Engineer: A glutamate stands at the rim of a hydrophobic patch on our target, an RNA-binding protein from Ignavibacteria. The target sequence, possibly one domain of the protein, is: MHNKFVSIKEALNTNPELSNIRNIVKQSEVVEKFFSVFPEMEKVVTPVRVNKKVLMLKVESSVLRSELKFNESLMVETINKFFNEERVRSVRFAS

The starting design, a 94-residue minibinder, is: MTPLERRRAELERDAAALLIVAPWLRRFRAQVLAQIAHDKHDFEHHPHHGSEHDYRRKLRHSKRSLRLIRIFYERAARLLAQVRAQIAEVDRLA

Structure prediction before any mutation:
Amino acid sequence: MHNKFVSIKEALNTNPELSNIRNIVKQSEVVEKFFSVFPEMEKVVTPVRVNKKVLMLKVESSVLRSELKFNESLMVETINKFFNEERVRSVRFAS
Amino acid sequence: MTPLERRRAELERDAAALLIVAPWLRRFRAQVLAQIAHDKHDFEHHPHHGSEHDYRRKLRHSKRSLRLIRIFYERAARLLAQVRAQIAEVDRLA
Repeated sequence: MHNKFVSIKEALNTNPELSNIRNIVKQSEVVEKFFSVFPEMEKVVTPVRVNKKVLMLKVESSVLRSELKFNESLMVETINKFFNEERVRSVRFAS
Repeated sequence: MTPLERRRAELERDAAALLIVAPWLRRFRAQVLAQIAHDKHDFEHHPHHGSEHDYRRKLRHSKRSLRLIRIFYERAARLLAQVRAQIAEVDRLA
């Protein structure tokens, strides 16, 4: 009898129970690598979290916050191009 | 700190924050231009049925991104100029 092997990667990709874990890892990766995506923003923006493809940012300058909100679509495009996958759909701002 | 000094510090923080927009948009613009060059090379060297339509679609998307980058760059530049004008006004009153 031949043993069937399912790779850890294949099991993670196809198992519905593991889908939530994959999403959590992908969400934390956006925050972890935020300054690799936007090295320019290191001193002026703080990534907080991603939930349901919504990225929460903390931005102390109200002028920059308004500018980034106006440019939301380019921010989203920049992030998703970095990951080659839709990781974020919209951006929100914490106070 | 005097009220005028506080106002100036706030304006300088806003100017510094706005200065990050330009290098980000220049870098993203360079990525879009590189994508255009890659897509053109791919179309010219790997033609197939439907490849012209695929290339035109990718090019339209990239051109839209370039238009948005230009709009946002110009908006950020206008805001920065306005902030710097206010700093100059504060300095004139000091």

Analyst: That glutamate is the target's E40, and the binder lays two helices across the site. Every structure and every shift in binding here is computed rather than measured.

Engineer: The first step makes D14M and R27E in the binder's first helix. D14 touches target V63 and hydrogen-bonds to S61. R27 bonds to the target's V37 backbone, rests on P39 and forms a salt bridge with E40. Is this a better or a worse binder?

Analyst: A far worse one, by prediction, so the starting design remains the current lead. No reliable bound arrangement emerges. A glutamate facing target E40 would plausibly be repelled, though D14M may share the blame.

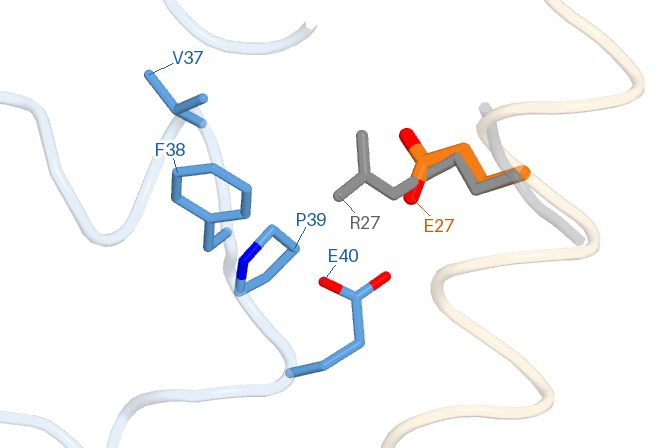
R27E is overlaid on the earlier design's pose near target V37, F38, P39 and E40, with the old side chain gray, the new one orange and target residues blue. These views use one predicted model apiece and draw its polar contacts as dashes; the description keeps to bonds found in a majority of the models.

Engineer: Binder P23, in the first helix, lies against target E40. Does P23A reduce affinity?

Analyst: No, predicted affinity rises greatly, and this becomes the current lead. A23 only grazes target E40, while binder W24 gains contact with target N71 and binder D14 loses its bond to target S61. The benefit probably comes from the backbone: proline lacks the amide hydrogen a helix uses for bonding, whereas alanine suits helices well.

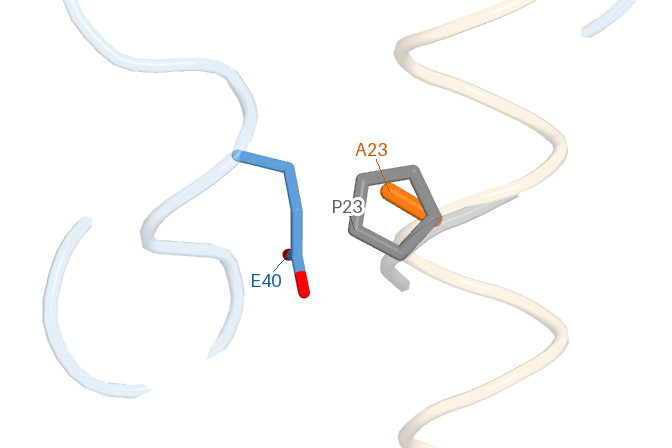
P23A is shown beside target E40.

Engineer: Suppose F72L is introduced in the binder's second helix, where F72 now sits against target F70, N71 and L74. What happens to binding?

Analyst: It probably weakens sharply. Leucine reaches the same residues, though binder L18 loses target V63. The contacts alone hardly explain so large a drop; perhaps a broad, flat ring covers this surface better.

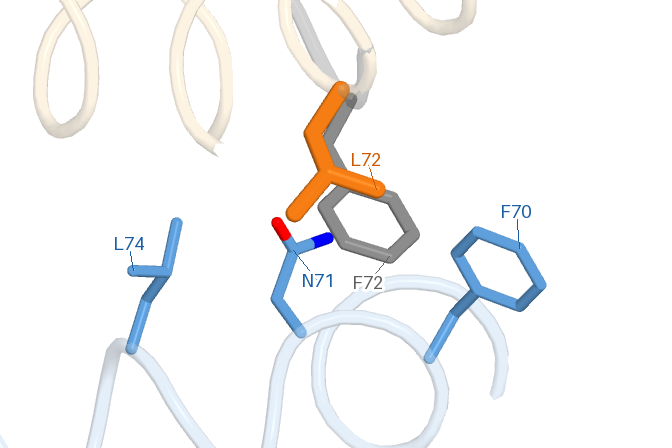
F72L is shown with target F70, N71 and L74.

Engineer: In the first helix, binder I20 touches target E40, M41 and V44, and binder F28 touches target E77, T78 and K81. Would I regret ordering I20P with F28I?

Analyst: Probably; modelled binding gets worse. P20 loses target M41, and I28 trades the ring's partners for target L74, although binder A23 and R75 settle against target E40 and E67, respectively. Proline may strain the helix and isoleucine may lack reach, but this step cannot separate them.

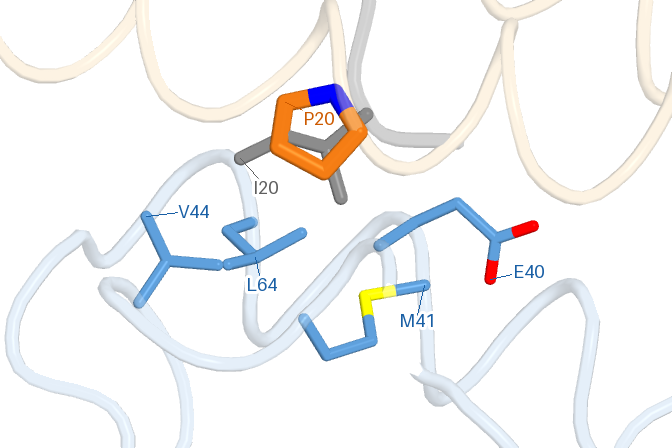
I20P is shown among target E40, M41, V44 and L64.

Engineer: Binder R27 holds target V37, P39 and E40, while R75, in the binder's second helix, pairs with target E67 and leans on F70. Do R27L and R75W together make a better or a worse binder?

Analyst: A much worse one is predicted, with no dependable placement on the target. Each change removes a positive charge facing a target glutamate, a likely cause, though their shares are unknown.

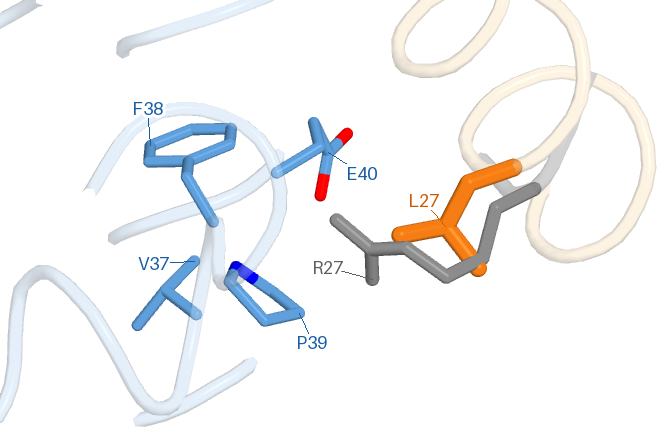
R27L is shown near target V37, F38, P39 and E40.

Engineer: On the second helix, binder S65 hydrogen-bonds to target E77 and binder L68 touches target L74. Does S65Q with L68R reduce affinity?

Analyst: Yes, computed affinity falls steeply. Q65 keeps the hydrogen bond, and R68 keeps target L74 while adding a salt bridge to E77. However, binder F28 loses target E77 and K81, and binder I69 loses target L74. The longer side chains may disturb neighboring packing that is worth more than the new charge pair.

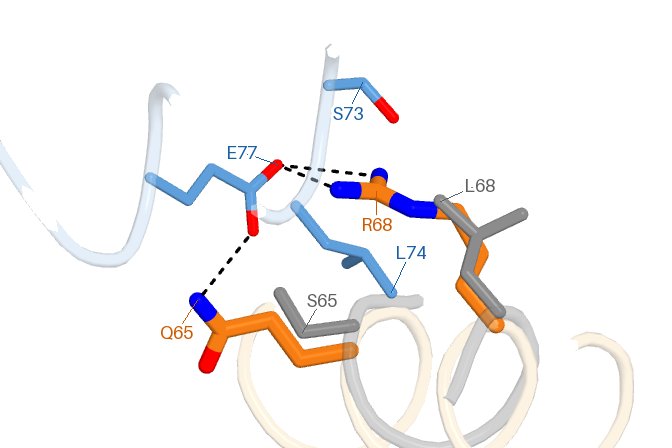
L68R and S65Q are shown with target S73, L74 and E77.

Engineer: Suppose I20K goes in alone, replacing the binder's isoleucine against target E40, M41 and V44. What happens?

Analyst: Binding is expected to weaken. K20 hydrogen-bonds to the target's E40 backbone and still touches V44, but loses M41. A flexible, charged side chain seems a poor substitute for a branched hydrocarbon on this partly greasy surface.

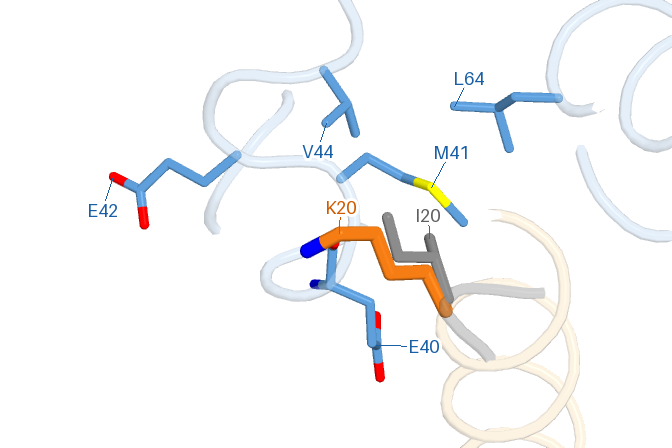
I20K is shown among target E40, M41, E42, V44 and L64.

Engineer: Is F72I, replacing the binder's ring over target F70, N71 and L74, a change I'd regret ordering?

Analyst: Probably; predicted binding is far worse, and no convincing complex forms. Isoleucine and leucine both fall well short here, which suggests that hydrophobicity is insufficient without the ring's size and shape.

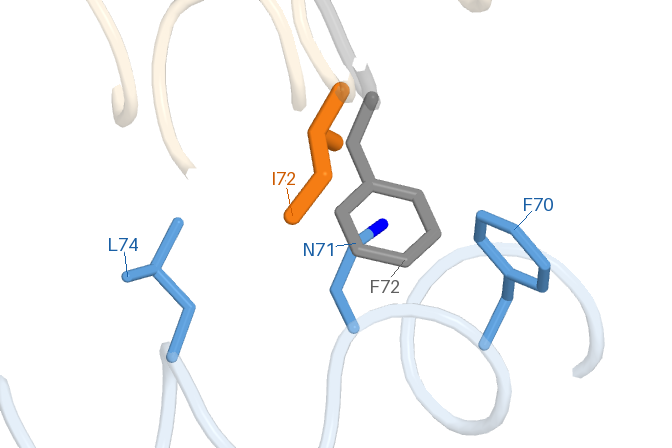
F72I is shown beside target F70, N71 and L74.

Engineer: Binder W24, in the first helix, nestles among target F38, E40, M41, N71, L74 and M75 and hydrogen-bonds to T78. Binder L79, in the second, just brushes target E67. Is W24K with L79H better or worse?

Analyst: Far worse in the prediction, which leaves the binder's position unresolved. Swapping a large ring for a charge in a mostly hydrophobic pocket is the likelier cause, but L79H is not tested separately.

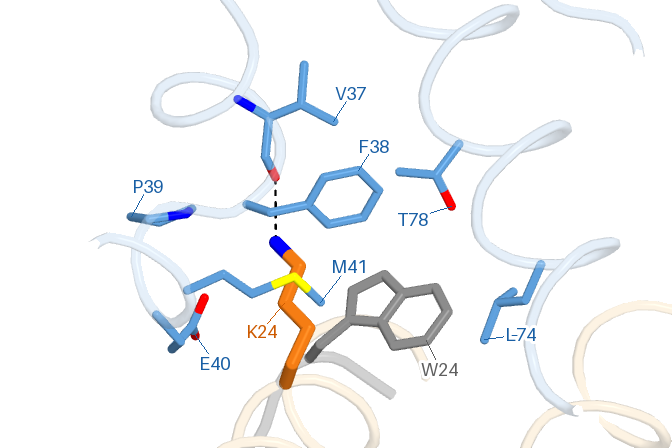
W24K is shown with target V37, F38, P39, E40, M41, L74 and T78.

Engineer: Binder L68 and F72 both touch target L74, and the ring also meets target F70 and N71. Does combining L68R with F72I lower affinity?

Analyst: Yes, modelled affinity drops a long way. R68 again touches target L74 and bridges to E77, while I72 keeps target N71 and L74 but loses F70. The added salt bridge apparently cannot make up for the missing ring.

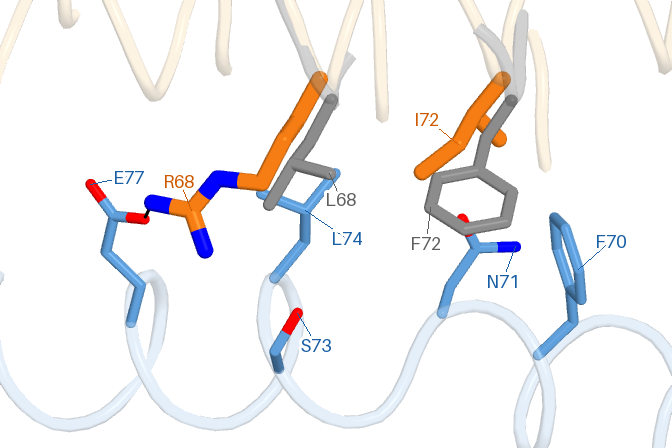
F72I and L68R are shown with target F70, N71, S73, L74 and E77.

Engineer: Suppose the binder takes I20A and F28I, altering the side chain on target E40, M41 and V44 and the one on target E77, T78 and K81. What follows?

Analyst: Weaker binding is predicted. A20 reaches only target E40, and I28 only target L74. Binder D14 regains its bond to target S61, and binder A23 and R75 add packing, but binder S65 loses its bond to target E77. The smaller side chains probably leave surface uncovered, though neither change is isolated.

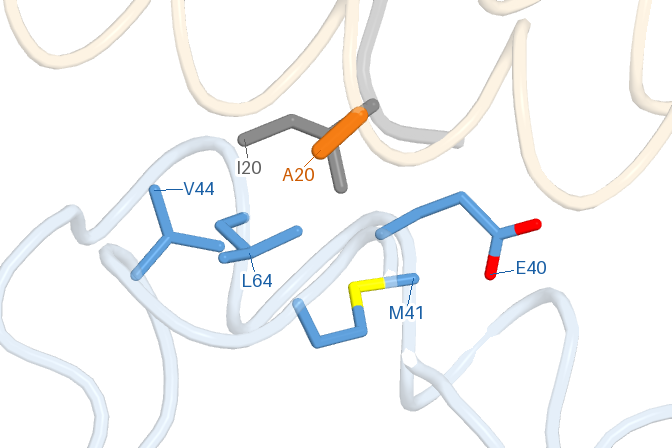
I20A is shown among target E40, M41, V44 and L64.

Engineer: Would I regret R27D by itself? The binder's arginine there engages the target's V37 backbone, P39 and E40.

Analyst: Very likely; computed binding is far worse. D27 puts a negative charge close to target E40, and binder W24 loses its contact with that glutamate. Attraction seems to give way to repulsion, and the earlier steps that remove this arginine are consistent with its importance.

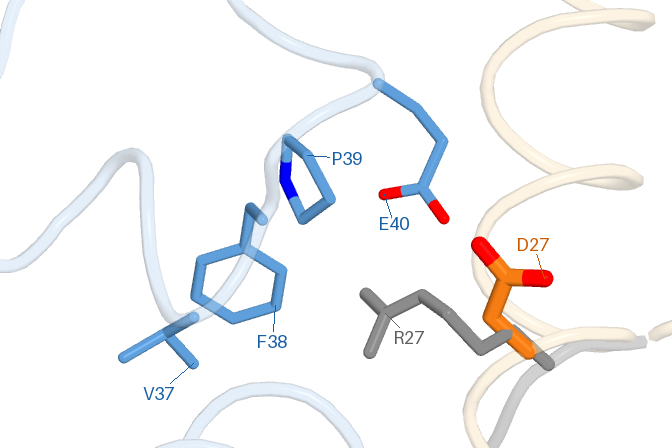
R27D is shown near target V37, F38, P39 and E40.

Engineer: Binder A23 skims target E40, and binder W24 fills the pocket and bonds to target T78. Do A23Y and W24F give a better or a worse binder?

Analyst: A far worse one, as modelled, without a trustworthy bound structure. Phenylalanine is smaller than tryptophan and lacks its hydrogen-bonding NH, while tyrosine might crowd the rim. Either could be responsible.

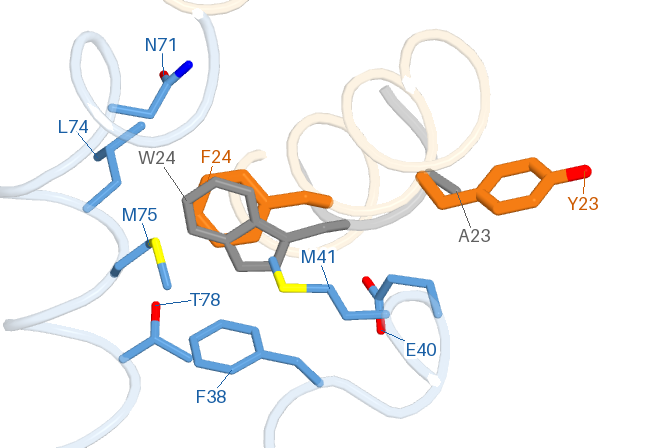
W24F and A23Y are shown with target F38, E40, M41, N71, L74, M75 and T78.

Engineer: Does W24D alone reduce affinity, replacing the binder's ring amid target F38, M41, L74 and M75?

Analyst: Yes, predicted affinity falls drastically, and the binder finds no clear seat. This isolates the position. Aspartate presumably leaves the pocket unfilled while bringing a like charge toward target E40.

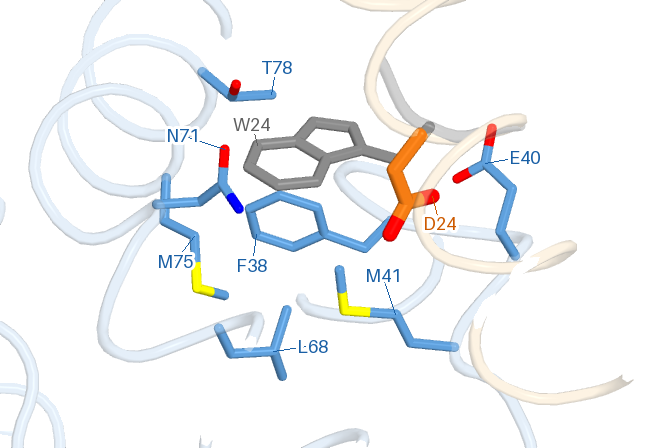
W24D is overlaid on the earlier design's pose among target F38, E40, M41, L68, N71, M75 and T78.

Engineer: Suppose F28L is the only change, where the binder's ring lies along target E77, T78 and K81. What happens to binding?

Analyst: It is expected to weaken. L28 shifts to target L74, as isoleucine does. Binder Q35 gains a hydrogen bond to target K81, but binder W24 loses its bond to target T78. The phenylalanine may both cover this target helix and steady the tryptophan.

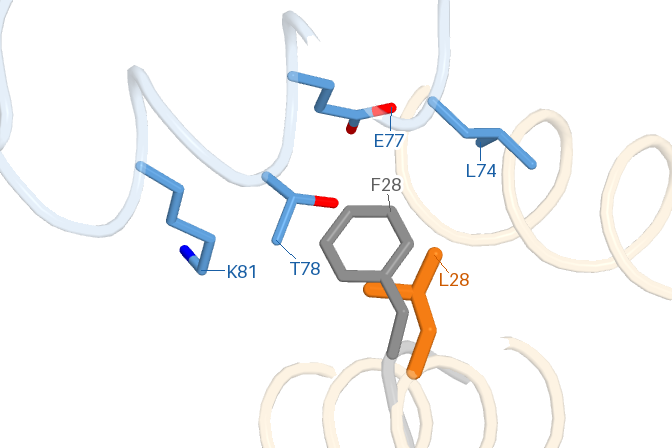
F28L is shown with target L74, E77, T78 and K81.

Engineer: Binder R75 forms a salt bridge with target E67 and rests on F70. Is R75Y something I'd regret ordering?

Analyst: Probably; predicted binding declines. Tyrosine keeps the contact with target F70 but cannot pair charges with E67, so the salt bridge appears useful. The current lead still carries only P23A.

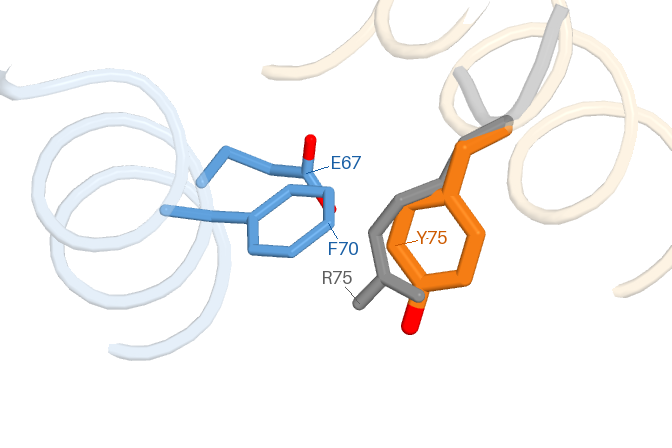
R75Y is shown beside target E67 and F70.

Engineer: Binder D14 now touches target V63, and binder S65 hydrogen-bonds to target E77. Do D14Y and S65N make a better or a worse binder?

Analyst: A better one, by prediction, and it becomes the current lead. Y14 spans target V63 and E67, while N65 keeps the bond to target E77 and also presses against it. Binder I20 gains target L64 and loses V44, and binder L18 leaves target V63. Broader coverage at both edges of the site may explain the gain, but neither change can take the credit alone.

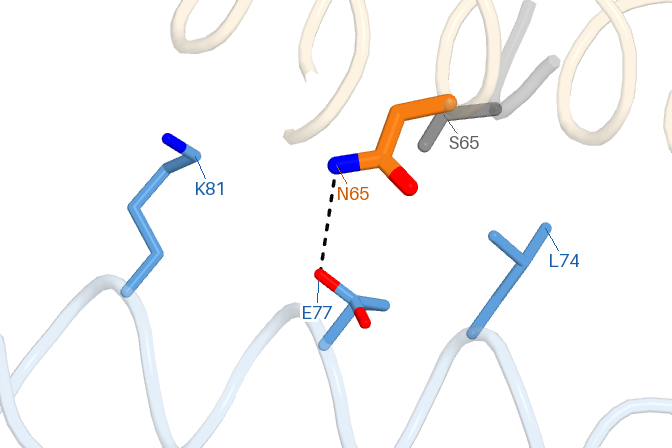
S65N is shown with target L74, E77 and K81.

Engineer: Which design ranks highest overall?

Analyst: The one carrying D14Y, P23A and S65N, predicted to bind far better than the start. Its sequence is: MTPLERRRAELERYAAALLIVAAWLRRFRAQVLAQIAHDKHDFEHHPHHGSEHDYRRKLRHSKRNLRLIRIFYERAARLLAQVRAQIAEVDRLA

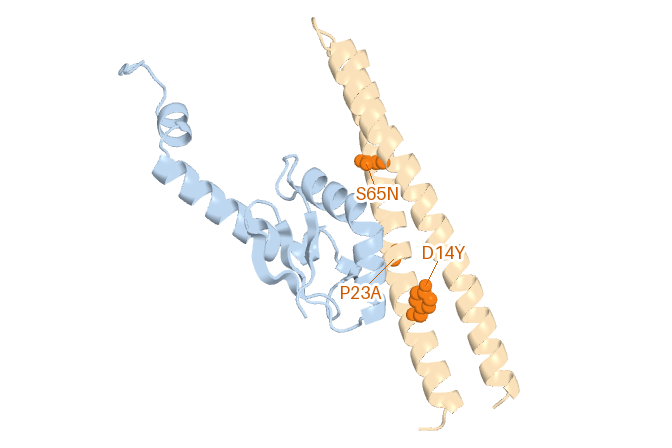
The whole final complex is shown with the target pale blue, the binder pale orange and the side chains that differ from the start as orange spheres.

Engineer: So what does this target want from a binder?

Analyst: The predictions favor an aromatic center on the binder: W24 in the pocket around target F38, M41 and M75, bonded to T78; F72 across target F70, N71 and L74; and F28 along target E77, T78 and K81. Beside these they favor hydrophobic bulk at binder position 20, and arginines at 27 and 75 facing target E40 and E67. Alanine is preferred to proline at binder position 23, and Y14 and N65 are favored as a pair.

They argue against shrinking the central rings, putting a charge at binder position 20 or 24, or facing target E40 with an acid. They also caution against trading packing for a new polar contact, since several variants gain a hydrogen bond or salt bridge and still rank lower.